# Substitutions at the interface of a minibinder and a GIY-YIG nuclease family protein

The target is a GIY-YIG nuclease family protein from Planctomycetota.

Target sequence: MPAYAYILRCHDGRYYYGSTNDLIRRLALHRAGQVRATKPRLPVELVWFEEFQTPDQARQKERSLKLGRTRRKTIELLIQRFPRDRLAPFA

Starting binder sequence: SFEEEFNRKLKIPENVEGEDYEIVNDFFNDFLGSIQFEETSPEEIVKEVEEALKDLENSKIPEEIKKEIRKKLEEVLKEMKKLIAQ

Folding the sequences together gives this model.
């Protein structure tokens, strides 16, 4: 079952890291203010995602992005290198 | 490392199946999504875990799974408060 790891850029300049089986549904929840972690930091912008074959793989990617060894510069490079045309369906 | 142990304790329980998996995954994402250990202070983590314990009680998560998650969150909270007190 496909799943996604994703990164949102929040209004305060900090990032949010998540995983989901349904990226469109989860983005709608964020945008509607239904997610406590991002509600006070709206608006949010999807800036990166990766599809995985299983939810566990997506969750593992999410956790790796949160580790202390994953520096902000590394996150910024992932975002910078991500093809912007892949974000258009989620705009 | 501490970050790896923290993440291991907050893994989705292996016995969570089907629709419960997505509900539990959304719960963890609702408070853990903003934590990046290089940028998030221990005090901020304690606050997020305390709020997560409140959210857990009002969640749609089945009670048996809630009990397991509550135990893990309380353990993390105790350890984090011990670290801050040093």
């Amino acid at each position: 079952m496909p799943a996604y790891a994703y990164i949102l850029r929040c209004h305060d300049g900090r990032y949010y890291y998540g995983s989901t089986n349904d990226l469109i549904r989860r983005l709608a929840l964020h945008r509607a203010g239904q997610v406590r972690a991002t509600k006070p930091r709206l608006p949010v912008e999807l800036v990166w995602f990766e599809e995985f074959q299983t939810p566990d793989q997506a969750r593992q990617k999410e956790r790796s992005l949160k580790l202390g060894r994953t520096r902000r510069k590394t996150i910024e490079l992932l975002i910078q290198r991500f093809p912007r045309d892949r974000l258009a369906p989620f705009a | 490392s501490f970050e790896e142990e923290f993440n291991r304790k907050l893994k989705i329980p292996e016995n969570v199946e089907g629709e419960d998996y997505e509900i539990v995954n959304d719960f963890f994402n609702d408070f853990l999504g903003s934590i990046q250990f290089e940028e998030t202070s221990p005090e901020e983590i304690v606050k997020e875990v305390e709020e997560a314990l409140k959210d857990l009680e009002n969640s749609k998560i089945p009670e048996e799974i809630k009990k397991e998650i509550r135990k893990k969150l309380e353990e993390v909270l105790k350890e984090m408060k011990k670290l801050i007190a040093q």

All structures and binding effects described here are computed predictions, and none is an experimental measurement.

## The second helix and its neighbours

The first trial makes N29D+Q36N in the binder. N29 lies against target G18 and hydrogen-bonds to Y16 and S19, while binder Q36 rests on target Y17 and K66 and bonds to the backbone of L67 and T70. Judged against the starting design, the variant's predicted hold is firmer, and both substitutions are kept. D29 retains the hydrogen bonds and adds a salt bridge to target R59, despite the nearby acidic E62, whereas N36 finds no lasting partner. The new charge pair may outweigh the losses, although neither substitution is tested alone.

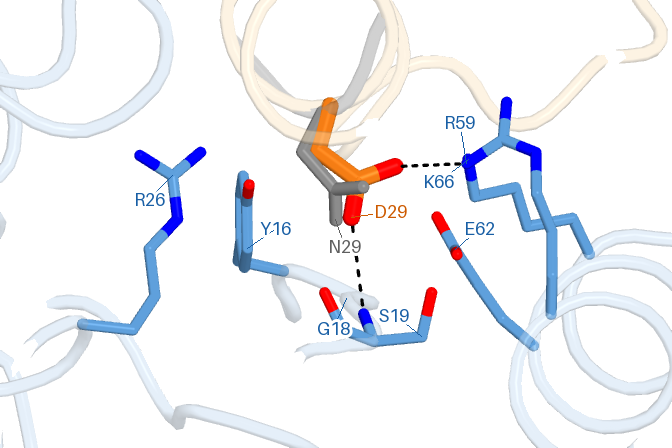
N29D, with the old side chain gray, the new one orange, and target residues including S19, R59 and E62 blue. These views use one predicted model apiece and draw its polar contacts as dashes; the description keeps to bonds found in a majority of the models.

Y21K replaces a second-helix tyrosine that leans on target P55 and hydrogen-bonds to D56. It seems to hurt predicted binding severely, and Y21 stays. The complex can no longer be modelled reliably. Lysine probably lacks the ring's packing surface, and it may be repelled by target R59.

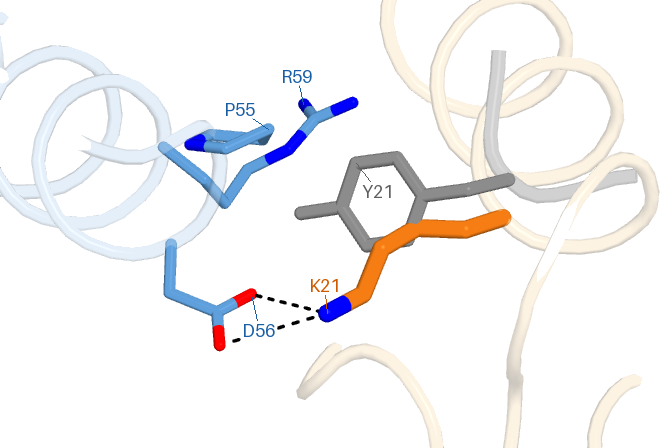
Y21K beside target P55, D56 and R59.

F31Y adds a hydroxyl to a ring on the same helix that only grazes target R36. The variant is predicted to bind better and becomes the best design so far. Y31 settles against R36, and binder L10 and F28 gain contacts with target R59, although binder D55 loses its salt bridge to R36. Closer packing of the ring against the arginine is a plausible cause.

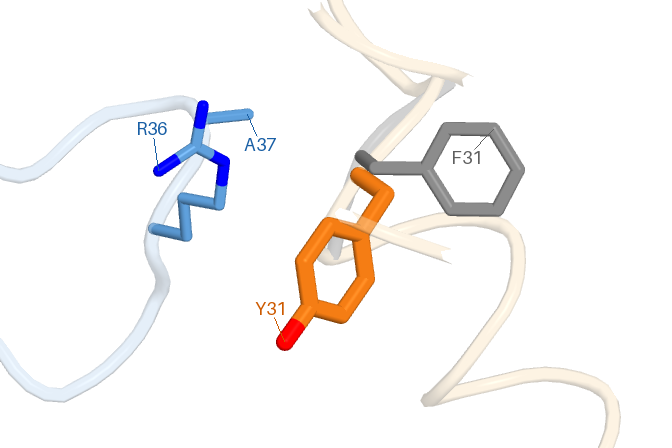
F31Y beside target R36 and A37.

## The first helix and the central loop

L10E+F37I+E48Q alters the first helix, the central loop that follows the second helix, and the third helix. L10 and F37 bond through their backbones to target R59 and K66, respectively, and E48 pairs with target R36. Predicted affinity slips, and the set is dropped. E10 gains a salt bridge to K66, but I37 loses the backbone bond and neutral Q48 releases R36. Those losses may exceed the gain.

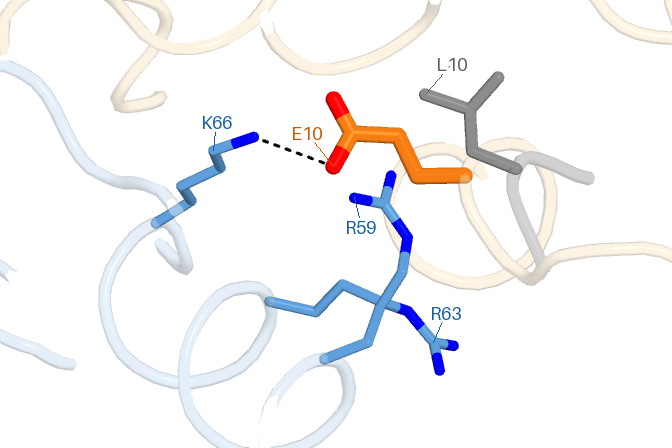
L10E beside target R59, R63 and K66.

In E5K+D26E+L32F, first-helix E5 has no stable partner, while on the second helix D26 pairs with target R25 and R26 and the backbone of L32 bonds to target K66. Compared with the best design so far, the set is predicted to enhance affinity, and it is carried forward. Contacts at the substituted positions are unchanged and do not explain this. Elsewhere, binder D29 gains a salt bridge to target K66 and binder N7 reaches target L67, suggesting a small adjustment in how the binder sits.

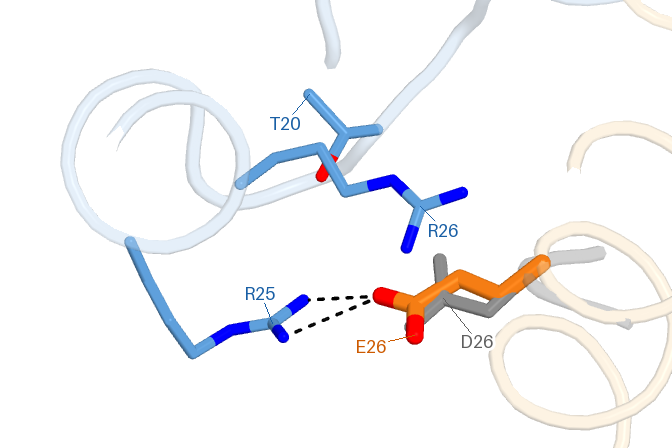
D26E beside target T20, R25 and R26.

N7E+S34E replaces a first-helix asparagine touching target R63 and L67 and a loop serine hydrogen-bonded to target R41. This binder is expected to underperform the best design so far and is set aside. E7 and E34 form salt bridges with R63 and R41, respectively, but binder D29 loses target K66 and binder D30 loses its backbone bond to target A37. Complementary charges may thus come at the expense of neighbouring contacts.

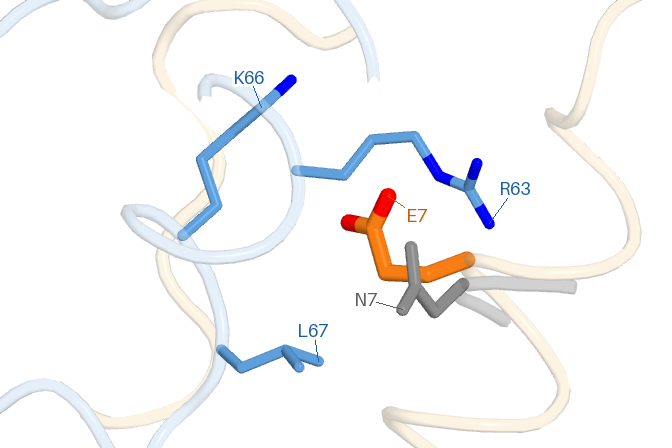
N7E beside target R63, K66 and L67.

N7E+K9V+S34G changes the same asparagine and serine, along with first-helix K9, which makes no consistent contact. Its modelled hold is firmer than that of the best design so far, and all three substitutions are retained. E7 rests on target L67, V9 remains unengaged, and G34 only brushes the target, while binder L10 gains packing against target R63 and K66. Since the preceding trial shares N7E, the difference lies at position 34 or 9. Glycine may let the loop bend more comfortably than glutamate does.

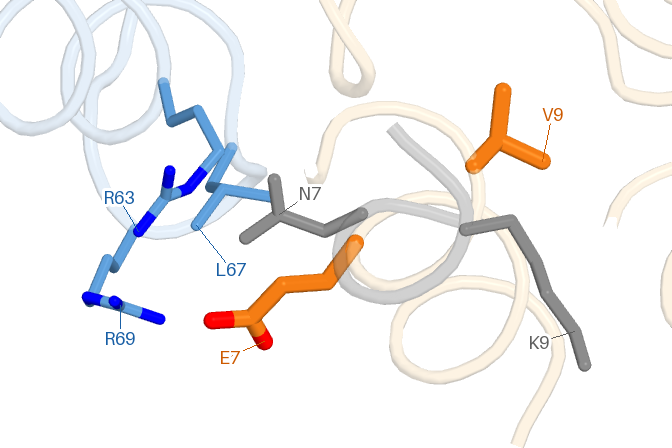
N7E+K9V with target R63, L67 and R69.

E7D+L10K+K11R changes a patch at the end of the first helix, where E7 touches target L67, L10 touches target R63 and K66, and K11 lies along R63. The set seems to hurt predicted binding greatly and is discarded. D7 pairs with R63, but K10 and R11 place positive charges near K66 and R63. Repulsion and the loss of leucine packing probably contribute.

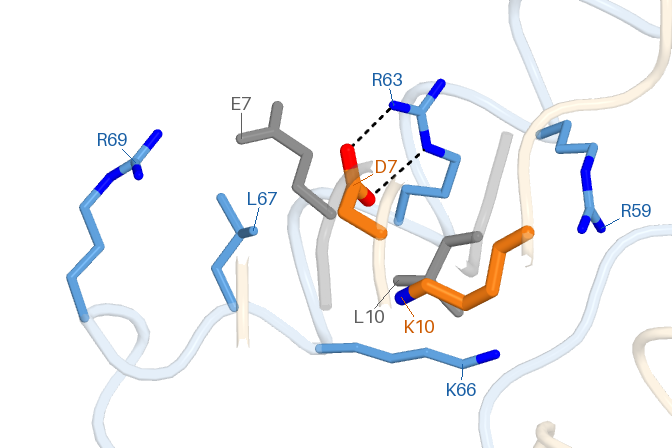
E7D+L10K with target R59, R63, K66 and L67.

E7Y+L10I+N36G revisits those contacts at positions 7 and 10 and replaces loop residue N36, which by now lies on target Y17 and bonds to the backbone of L65. The variant is predicted to bind far worse and is not kept. Y7 spreads across target R63, K66 and L67, while I10 retains only its backbone bond, and binder F6 and F37 lose their packing on L67. The tyrosine may displace its neighbours, though G36 also gives up the asparagine's contacts.

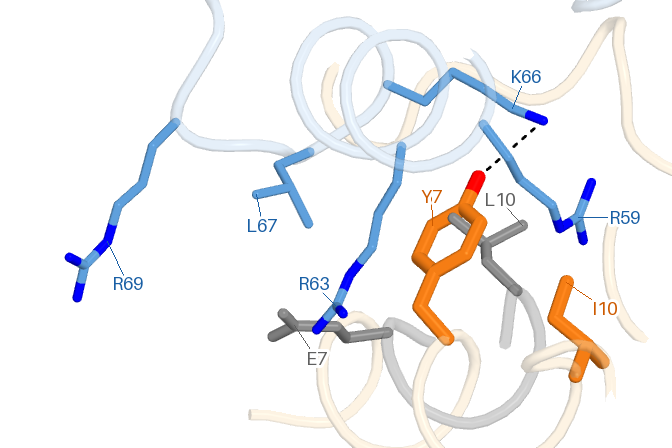
E7Y+L10I with target R59, R63, K66 and L67.

## Around the target strand

In F6N+D29K+G33Y, first-helix F6 covers target K66 and L67, D29 pairs with target R59 and K66, and loop residue G33 bonds backbone to backbone with Y17 in a target strand. Predicted affinity falls sharply, and the set is dropped. No dependable binding arrangement emerges. Charge reversal at position 29, lost packing at 6 and crowding at 33 are all plausible causes.

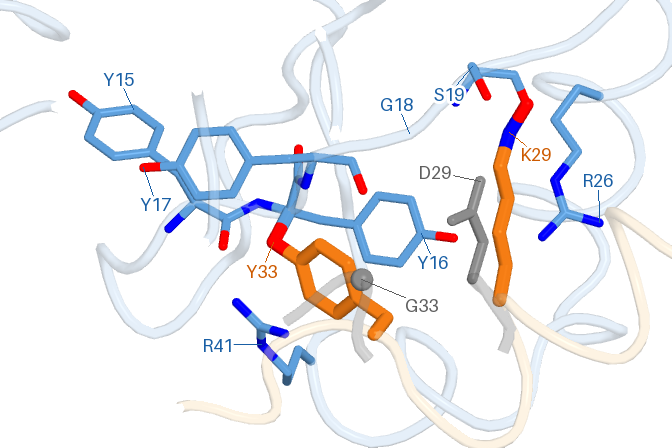
D29K+G33Y with target Y15 through S19, R26 and R41.

L10F+N25A+E38A replaces the leucine against target R63 and K66, a second-helix asparagine bonded to target S19 and R59, and a loop glutamate touching target R71 and R72. It is predicted to reduce affinity relative to the best design so far, which stands. F10 preserves the packing but loses the backbone bond to R59, A25 merely rests on R59, and A38 meets target G68. The missing hydrogen bonds may account for the decline.

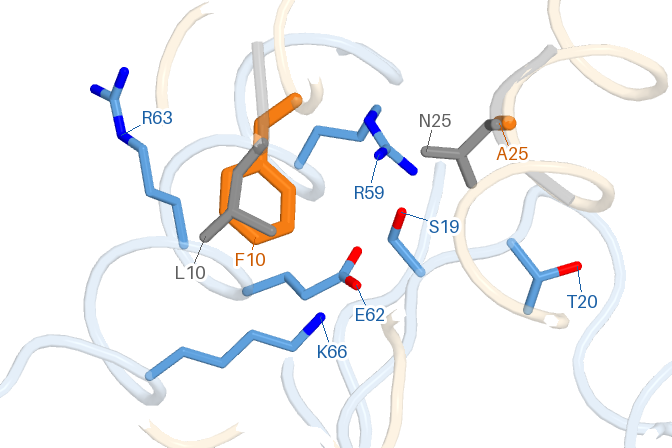
L10F+N25A with target S19, R59, R63 and K66.

I35W enlarges a loop residue that skims target Y17 and K66. With it, the binder is expected to underperform the best design so far, so I35 remains. W35 engages the target no more closely, while binder E3 and D29 lose their links to target G68 and K66, respectively. The added bulk may disturb the fit indirectly.

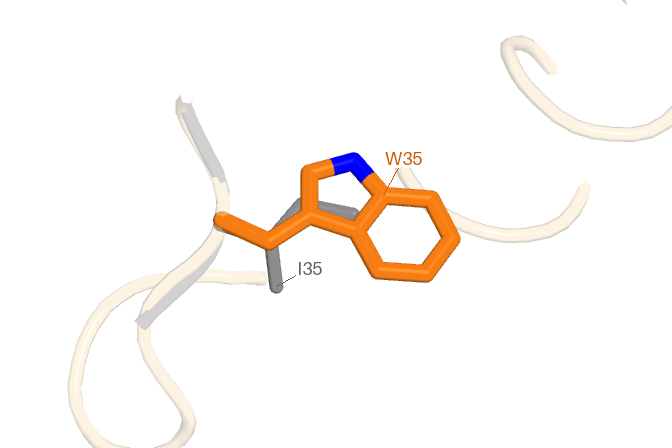
I35W, with no target residue near enough to be drawn.

E3D+E51D shortens first-helix E3, which bonds to the backbone of target G68, and third-helix E51, which scarcely reaches target R36. The computed hold is looser than that of the best design so far, and neither substitution is adopted. D3 keeps the bond and D51 gains a salt bridge to R36, so the local contacts do not explain the result. Lost packing of binder F6 on target L67 and binder L10 on target K66 may matter more.

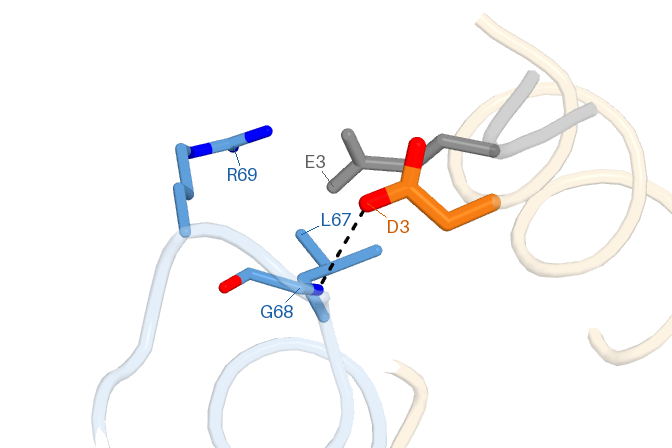
E3D beside target L67, G68 and R69.

N25D puts a charge on the residue that hydrogen-bonds to target S19, including its backbone, and to R59. It seems to hurt predicted binding severely, and N25 stays. The binder's placement becomes uncertain. Aspartate matches asparagine in size but cannot donate a side-chain hydrogen bond, which this site may require. Its charge may also be unwelcome near target E62.

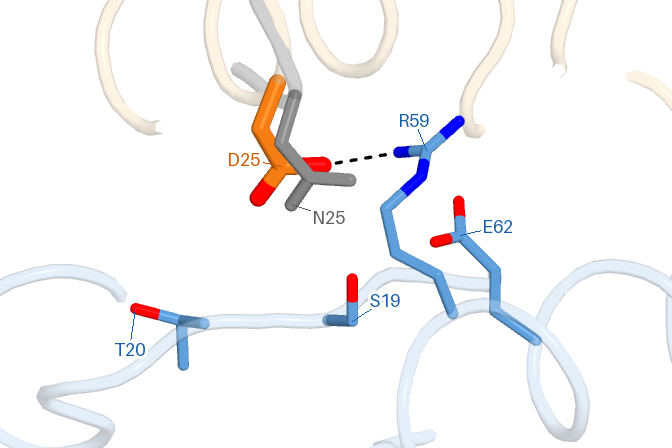
N25D beside target S19, T20, R59 and E62.

## The acidic face of the second helix and its flanks

E22Q+E26D changes E22, which bonds to target T20 and touches N21, and E26, which pairs with target R26. The variant is predicted to bind about as well, and the best design so far is unchanged. Q22 bonds to the backbone of N21, and D26 keeps the salt bridge. This edge appears tolerant of conservative changes, which also cautions against crediting D26E for the earlier gain.

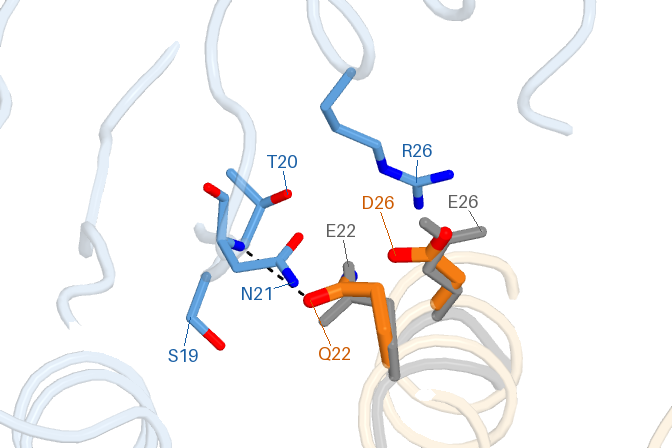
E22Q+E26D with target S19, T20, N21 and R26.

D30P replaces another second-helix partner of target R26. Predicted affinity drops steeply, and D30 is retained. No trustworthy model of the complex results. Proline removes both the charge and the backbone amide hydrogen, so it probably distorts the helix as well as abolishing the salt bridge.

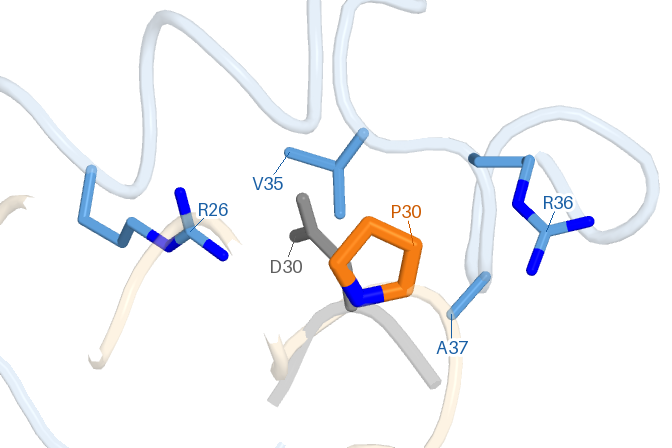
D30P beside target R26, V35, R36 and A37.

L10E+G33E+E44Y replaces the leucine on target R63 and K66, the glycine bonded to target Y17, and a third-helix glutamate in marginal contact with target R14. It is predicted to reduce affinity greatly and is discarded. E10 forms salt bridges with R63 and K66, and Y44 has no settled partner. E33 lies on target Y16 without the Y17 bond, and binder D29 loses its bond to Y16. A side chain at position 33 may prise the binder away from the strand.

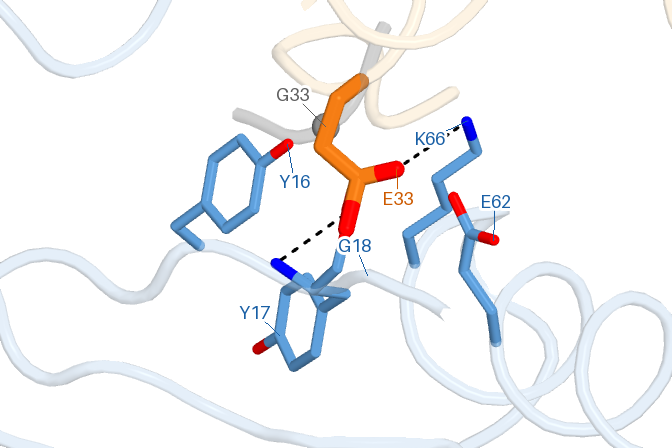
G33E beside target Y16, Y17, G18, E62 and K66.

N25M+D30S changes the asparagine bonded to target S19 and R59 and the aspartate paired with target R26. This binder is expected to fall far short of the best design so far and is not kept. Its position on the target cannot be assigned with confidence. Methionine presumably cannot reproduce the amide's hydrogen bonds, nor serine the charge attraction.

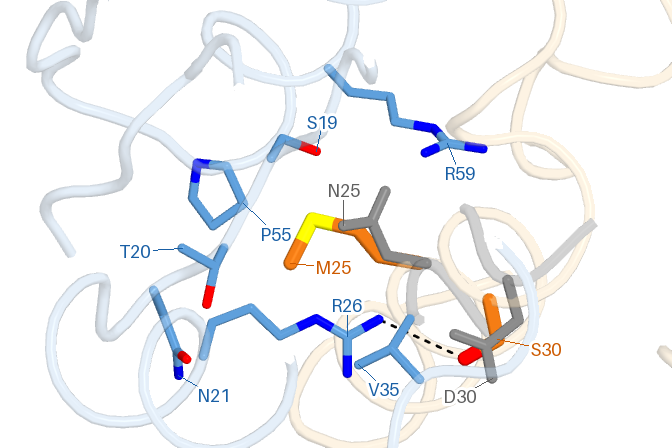
N25M+D30S with target S19, R26 and R59.

## The interface as a whole

The best design overall carries E5K+N7E+K9V+D26E+N29D+F31Y+L32F+S34G+Q36N. It is predicted to bind far better than the starting design, and its interface is modelled with confidence.

Final binder sequence: SFEEKFERVLKIPENVEGEDYEIVNEFFDDYFGGINFEETSPEEIVKEVEEALKDLENSKIPEEIKKEIRKKLEEVLKEMKKLIAQ

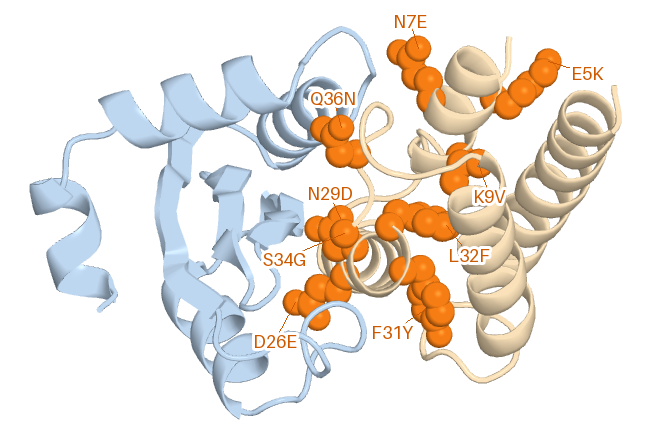
The final complex, with the target pale blue, the binder pale orange, and side chains that differ from the start as orange spheres.

The predictions favor a binder whose second helix carries the interface, with tyrosine at 21 against target P55, a neutral amide at 25 for target S19 and R59, and tyrosine at 31 against target R36. Single substitutions support each of these choices. Acidic residues at 26 and 30 complement target R26, and either acid appears acceptable at 26.

With less certainty, because the evidence comes from combined substitutions, the predictions favor aspartate at 29 between target R59 and K66, and glycines at 33 and 34 beside the target strand. On the first helix, they favor phenylalanine at 6 and leucine at 10 to cover the surface formed by target R63, K66 and L67.

The changes to avoid are proline at 30, bulky residues at 33 or 35, aspartate at 25, and lysine at 21 or, probably, at 10 and 29. Although this target surface is rich in arginine, extra salt bridges do not reliably improve predicted binding. The predictions favor added negative charge where it leaves the backbone hydrogen bonds to the target strand and the surrounding nonpolar packing largely intact.